# Recognition of an L-amino acid ligase domain by a minibinder

The surface covered by the binder was a stretch of β-sheet, largely hydrophobic in the middle and bordered by charged side chains and loops. It belonged to the target, an L-amino acid ligase C-terminal domain-containing protein from Paenibacillus larvae. All structures and outcomes described here were computed, and none was verified by experiment.

Target sequence: MGEDFDLRPTKKRGACIRFLLAEKGGTVRQWMGTENVMNIPGVVHFGFDKQVGDTVVMPPEKFMDFRLCYVIVEGDDTDDAILKAEQALANVRCMIE

Starting binder, 91 residues: GKLRVFVYLGTEEGNDRAFNIANEDAYEELEKKVPKKLVKEIRKAKDKAKSPKDLAKRLRKIAKKVEKDPKGSFDGGPEIIQFMEVYLVNN

Folding the sequences together gives this model.
Amino acid sequence: MGEDFDLRPTKKRGACIRFLLAEKGGTVRQWMGTENVMNIPGVVHFGFDKQVGDTVVMPPEKFMDFRLCYVIVEGDDTDDAILKAEQALANVRCMIE
Amino acid sequence: GKLRVFVYLGTEEGNDRAFNIANEDAYEELEKKVPKKLVKEIRKAKDKAKSPKDLAKRLRKIAKKVEKDPKGSFDGGPEIIQFMEVYLVNN
Repeated sequence: MGEDFDLRPTKKRGACIRFLLAEKGGTVRQWMGTENVMNIPGVVHFGFDKQVGDTVVMPPEKFMDFRLCYVIVEGDDTDDAILKAEQALANVRCMIE
Repeated sequence: GKLRVFVYLGTEEGNDRAFNIANEDAYEELEKKVPKKLVKEIRKAKDKAKSPKDLAKRLRKIAKKVEKDPKGSFDGGPEIIQFMEVYLVNN
């Protein structure tokens, strides 16, 4: 049951971590468009910062609380990784009321 | 499974400066845009770490330095680095 340690050099030269940010505070009511995020080539992780029922507080009252979800993407270079991250999040929506 | 370690460097404009810590080519590109002192600290943490979790712990200490002094000893590149975050990802 040992955990492998993977610090081997990667041939993917670019990476991107991209957040979906709230535009207003409130309570998360619904997530939409999340089902195909991991299908975008290069996406290695999709994480939620908020779940349905969570509150969202905007800056400056709280910093960083308006992050909703994020992707981690690897690509051929930085620009490639960014484009794929934008593609992965393009249809993701979070309904906040 | 195998753990990978990604570093995210946040700037005032929200630019994505992320890299897999194992990517040796990333450090050359990174040094063009962020302070060399920060890159040296990150590389030192990578070289000394004994496990992925130890590496994350070392990197999170660097992240605290960045947050406490965003314009201090790490302010030397064309971008001001406001924060640093560390992500452990399963293969």

Three binder strands lay against this surface, presenting F6, Y8, A18 and Y87 to a patch around target A15, I17 and I72. At the border, binder R4 and E85 formed salt bridges with target E74 and R67. Each candidate was compared with its parent, the best design up to that point. Residues below belong to the binder unless marked as the target's.

## The termini and the outer contacts

In candidate 1, the mutant K2E/E85D/N91Q, predicted binding was greatly diminished. E2 replaced a like-charge encounter with target R8 by a salt bridge, D85 kept the bridge to target R67, and Q91 merely brushed target V44. These local contacts looked harmless, but backbone hydrogen bonds were lost elsewhere, from L3 to target D4 and from N23 to target R13.

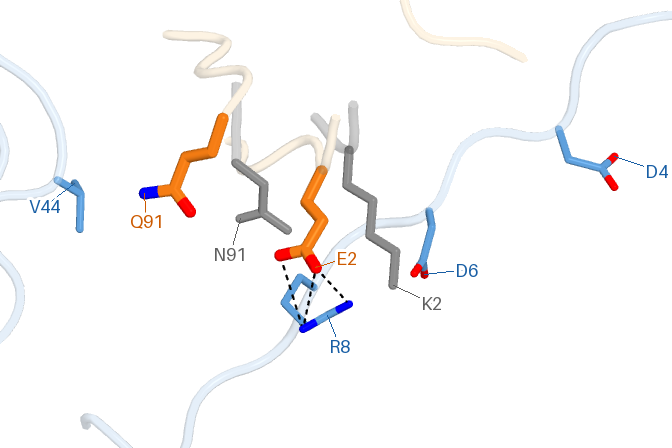
K2E and N91Q with target D4, D6, R8 and V44; in the close-ups, old side chains are gray, new ones orange and target residues blue. Here and below, any dashes link polar atoms that lie close in one sampled model; a bond that most other predictions lack is treated as absent in the text.

For candidate 2, the E85D/N91I variant, the computed affinity declined steeply. Aspartate, one methylene shorter than glutamate, now scarcely reached target R67. I91 only grazed target V44, and N23 left target T10. The shorter acid may have been a liability in both candidates, although it had kept its salt bridge in the first and was never tested alone.

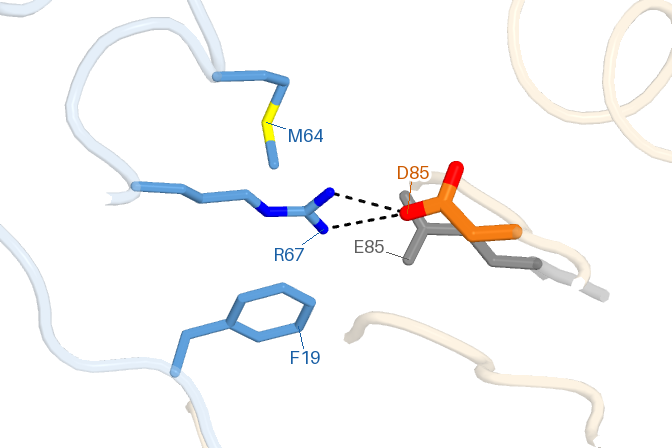
E85D with target F19, M64 and R67.

Introducing F6A and V89K into the parent, in candidate 3, greatly loosened its predicted grip, and no reliable complex emerged. F6 had rested on target A15, V44, I72 and E74, and V89 on target H45. Removing a central aromatic ring and placing a charge beside the hydrophobic patch were both plausible causes.

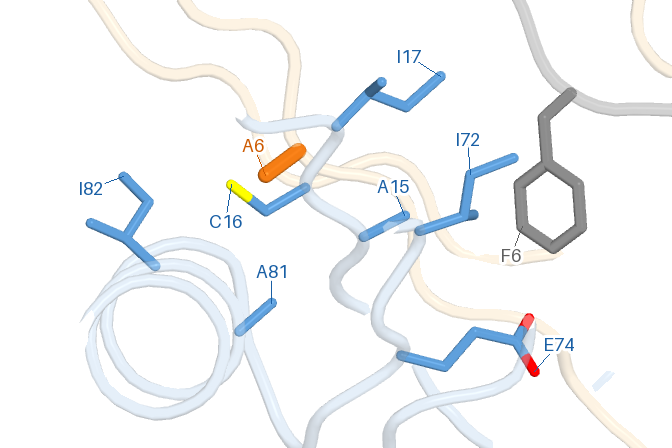
F6A, overlaid on the parent's pose, with target A15, I17, I72 and E74.

## The rim of the interface

When G1V, D16S and P52A were put into the binder, in candidate 4, predicted affinity held about level, and the parent was retained. V1 skimmed target E3 and D4 as glycine had, and A52 took over the contact of proline with target F5. S16 gave up a salt bridge to target R18 and only brushed target I17, which suggested that this ion pair contributed little, unless the other changes offset its loss.

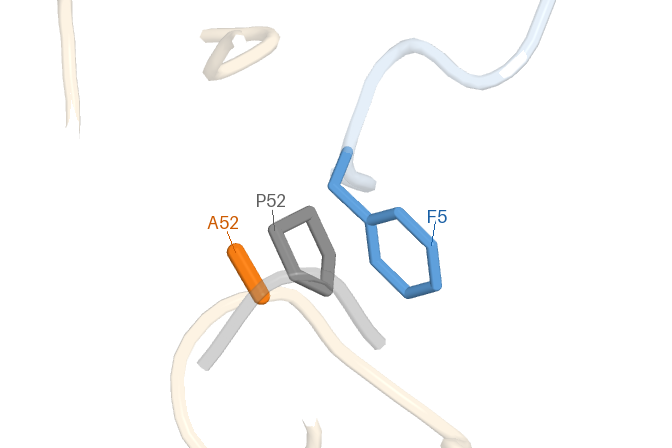
P52A with target F5.

Candidate 5, the mutant K71P/N90D, showed enhanced binding in the prediction and became the parent. Neither the loop position 71 nor the strand position 90 made a lasting contact with the target, before or after. L55 gained a contact with target L7, while L3 lost its backbone hydrogen bond to target D4. Proline might have stiffened its loop, but the contacts offered no clear explanation.

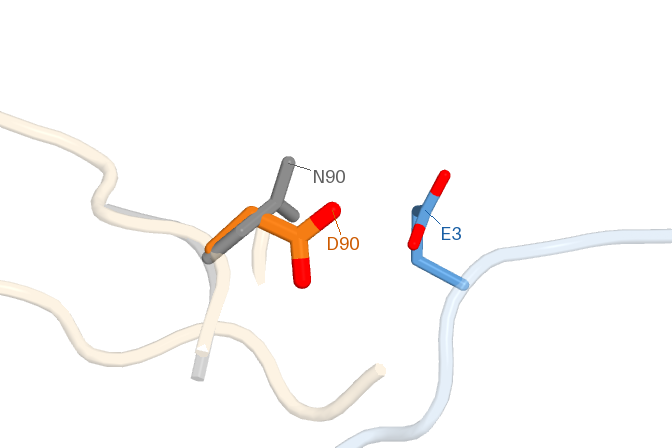
N90D with target E3.

For candidate 6, the G10S/E28P variant, the modelled affinity improved, and both changes were carried forward. Position 10, in the first strand, remained out of steady contact. In the first helix, P28 gave up the faint touch of glutamate on target R13, and both A22 and L55 left target L7. With no contact gained, any benefit was presumably indirect, perhaps through the binder's own conformation.

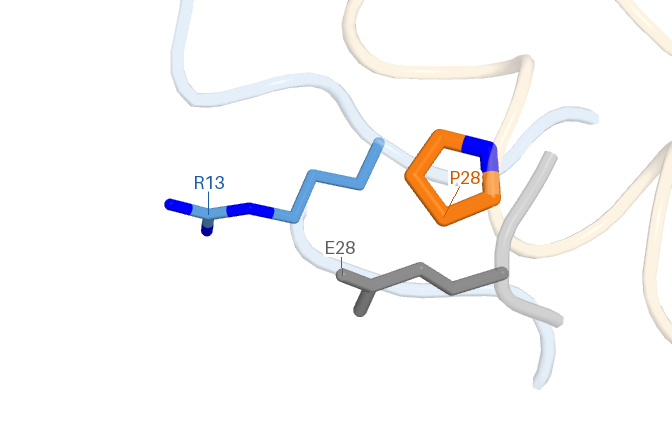
E28P with target R13.

Adding E12Y, N20D and A22G to the parent, in candidate 7, tightened its predicted grip, and this design became the parent in turn. The loop positions 12 and 22 had no persistent target contact in either form. In the second strand, N20 had hydrogen-bonded to target E74, whereas D20 set a like charge beside it; F6 also lost touch with that glutamate. Such an exchange would ordinarily be unfavorable, so the contacts did not account for the gain.

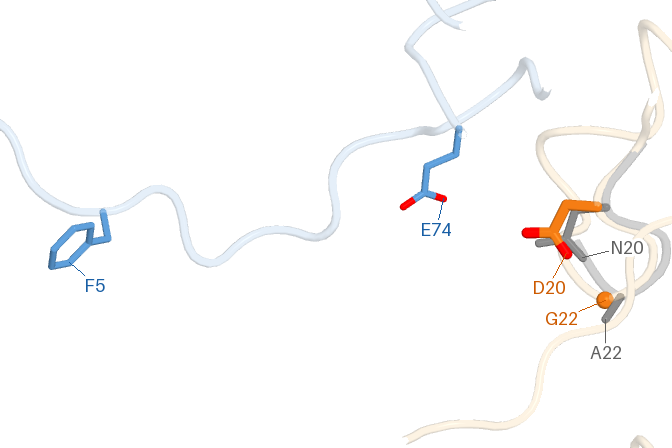
N20D and A22G with target F5 and E74.

## The strands facing target A15, I17 and I72

With D25E, E29R and Y87H in the binder, candidate 8 fell sharply in predicted affinity. D25, which by now lay against target K11, became a glutamate near the like charge of target D6. R29 turned a marginal contact into a hydrogen bond with the backbone of target R13, but N23 lost its own bond to the backbone of target K12. H87 still met target I17, Y70 and I72, though a smaller, more polar ring probably suited them less well than tyrosine.

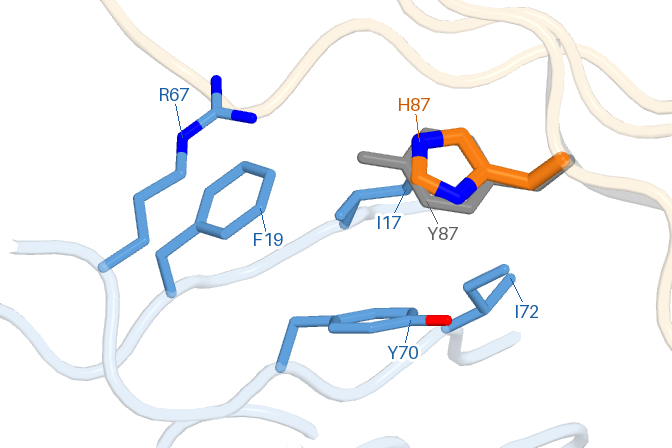
Y87H with target I17, Y70 and I72.

In candidate 9, the mutant R4K/R17Y/A18L, predicted binding was diminished. K4 kept the salt bridge to target E74 but not arginine's contact with target V44, and Y17 lost a slight touch on target T78. L18 retained alanine's neighbors, target A15, C16 and I17, and reached target I72 as well. The pose shifted, however, parting F6 from target A15 and N23 from target K12. The leucine may have acted as a wedge between the two surfaces.

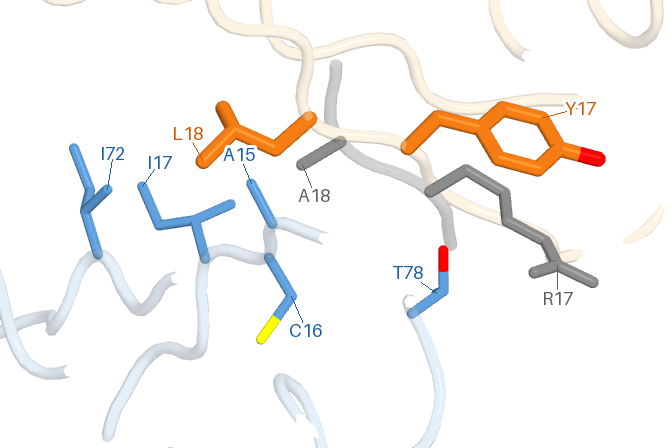
A18L and R17Y with target A15, C16, I17, I72 and T78.

For candidate 10, the R4K/F6R variant, the computed affinity dropped severely, with no dependable placement of the binder. Since lysine at position 4 had previously allowed a complex, suspicion fell mainly on R6. It put a charge, costly to strip of water, where phenylalanine had covered target A15, V44 and I72.

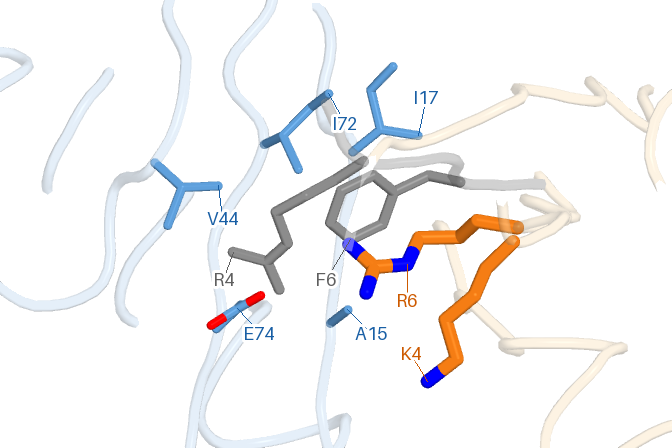
F6R and R4K with target A15, V44, I72 and E74.

Transferring A18V, D20S and E29D onto the parent, in candidate 11, weakened its predicted hold considerably. S20 removed the like charge beside target E74, and D29 gained a hydrogen bond to target T78, both seemingly favorable. V18 touched the same residues as alanine, yet R4 left target V44, F6 left target A15, and the bond from N23 to target K12 broke. The resemblance to the leucine candidate suggested that even valine was too bulky.

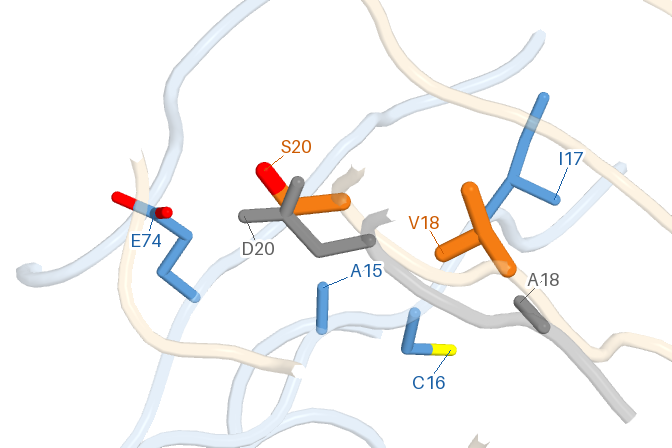
A18V and D20S with target A15, C16, I17 and E74.

When A18E and F19M were introduced, in candidate 12, predicted affinity fell a long way, and the binder found no convincing pose. Glutamate brought both bulk and charge to the close contact with target A15, C16 and I17. F19 had hardly met target A15, though replacing it might have disturbed the binder's own packing.

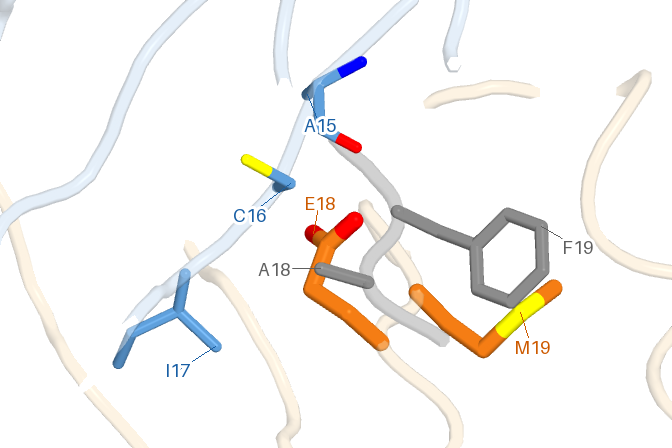
A18E and F19M with target A15, C16 and I17.

Candidate 13, the mutant F6L/V89Y, was predicted to bind far more weakly. L6 kept target I72 and picked up target I17, but abandoned target A15 and V44. Y89 spread from target H45 onto target V44 and I72. Meanwhile R4 lost target V44, and A18 lost target A15 and I17. Hydrophobicity alone was apparently insufficient, since the new shapes redistributed the central contacts.

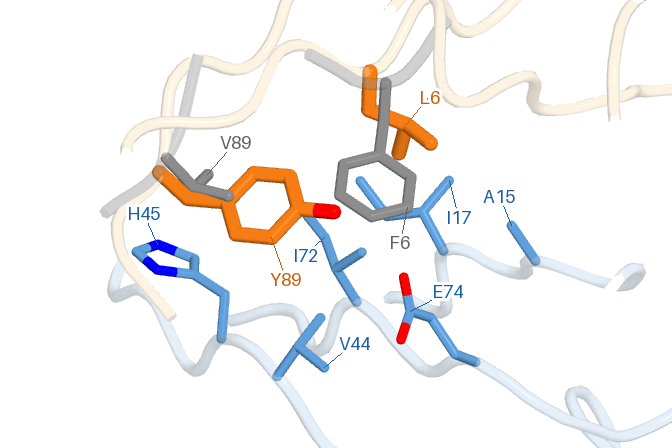
F6L and V89Y with target A15, I17, V44, H45 and I72.

For candidate 14, the A18F/A26E variant, the modelled affinity declined heavily. E26 lost the light contact that alanine, in the first helix, had made with target K12 and R13. F18 extended to target I72, as leucine had, but R4, F6 and N23 suffered the same losses seen with valine. Extra contact at position 18 again came with poorer contact around it, consistent with crowding.

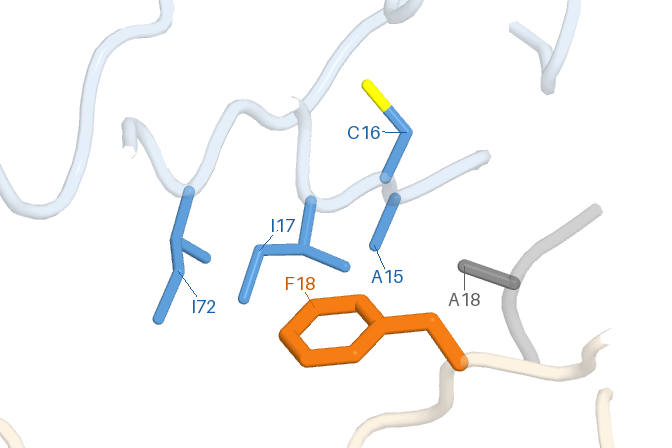
A18F with target A15, C16, I17 and I72.

Placing A26D and Y87S in the parent, in candidate 15, greatly slackened its predicted grip and left no trustworthy pose. Serine could not have covered target I17, Y70 and I72 as the tyrosine ring did. That loss was a likely cause, but D26 could not be excluded, as an acid at this peripheral position had also accompanied the preceding decline.

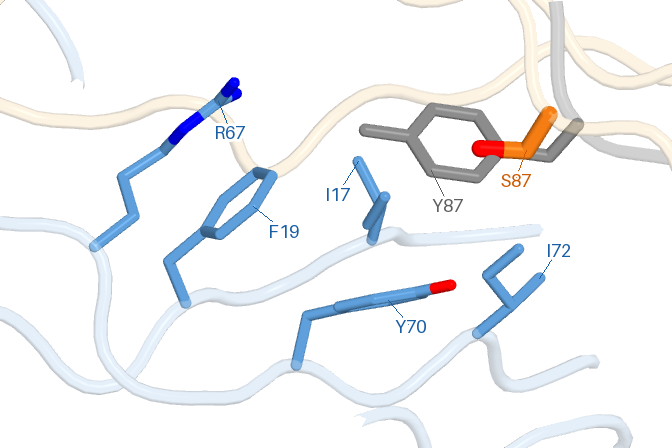
Y87S with target I17, Y70 and I72.

With F6M and N23Q, candidate 16 lost much of its predicted affinity, and the docking became uncertain. Methionine offered a flexible chain in place of the flat ring over target A15, V44 and I72. Glutamine lengthened the loop side chain that had hydrogen-bonded to the backbone of target K12. Either could have spoiled the fit.

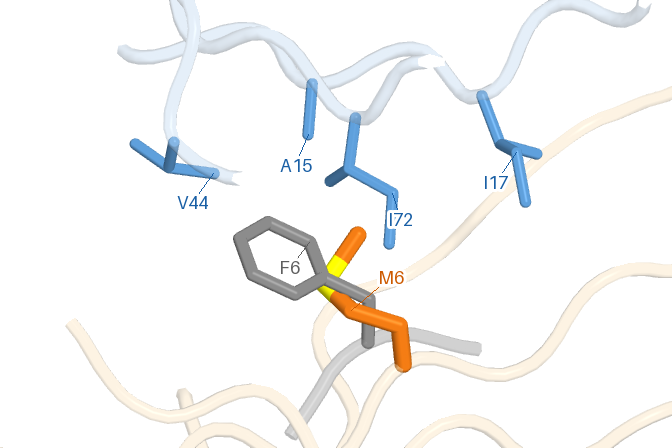
F6M with target A15, I17, V44 and I72.

## The complex as a whole

The best design was candidate 7, which carried G10S, E12Y, N20D, A22G, E28P, K71P and N90D. It was predicted to bind far better than the starting binder, with a confidently modelled interface.

Final sequence: GKLRVFVYLSTYEGNDRAFDIGNEDAYPELEKKVPKKLVKEIRKAKDKAKSPKDLAKRLRKIAKKVEKDPPGSFDGGPEIIQFMEVYLVDN

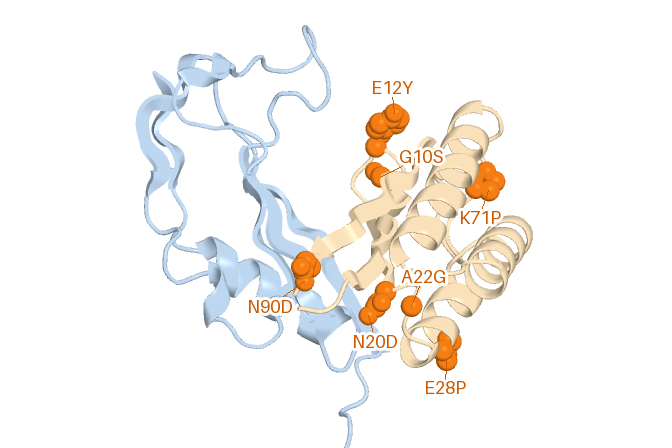
The final complex, with the target pale blue, the binder pale orange and side chains that differ from the start as orange spheres.

## What the target asked of a binder

Because changes always came in groups, preferences at single positions remained inferences. The predictions favored a hydrophobic center of well-matched shape: phenylalanine at 6 over target A15, V44 and I72, tyrosine at 87 over target I17, Y70 and I72, and a small alanine at 18 against target A15, C16 and I17. V89 on target H45 completed the patch, with the unvaried Y8 on target I17 and F19 and F83 on target M64.

At the border, they favored keeping the long charged side chains of R4 and E85, paired with target E74 and R67, and the hydrogen bond from N23 to the backbone of target K12. They disfavored bulk at 18, smaller or non-aromatic replacements at 6 and 87, and charge within the central patch. The predicted gains came from leaving that patch intact and changing positions that mostly lay outside steady contact with the target.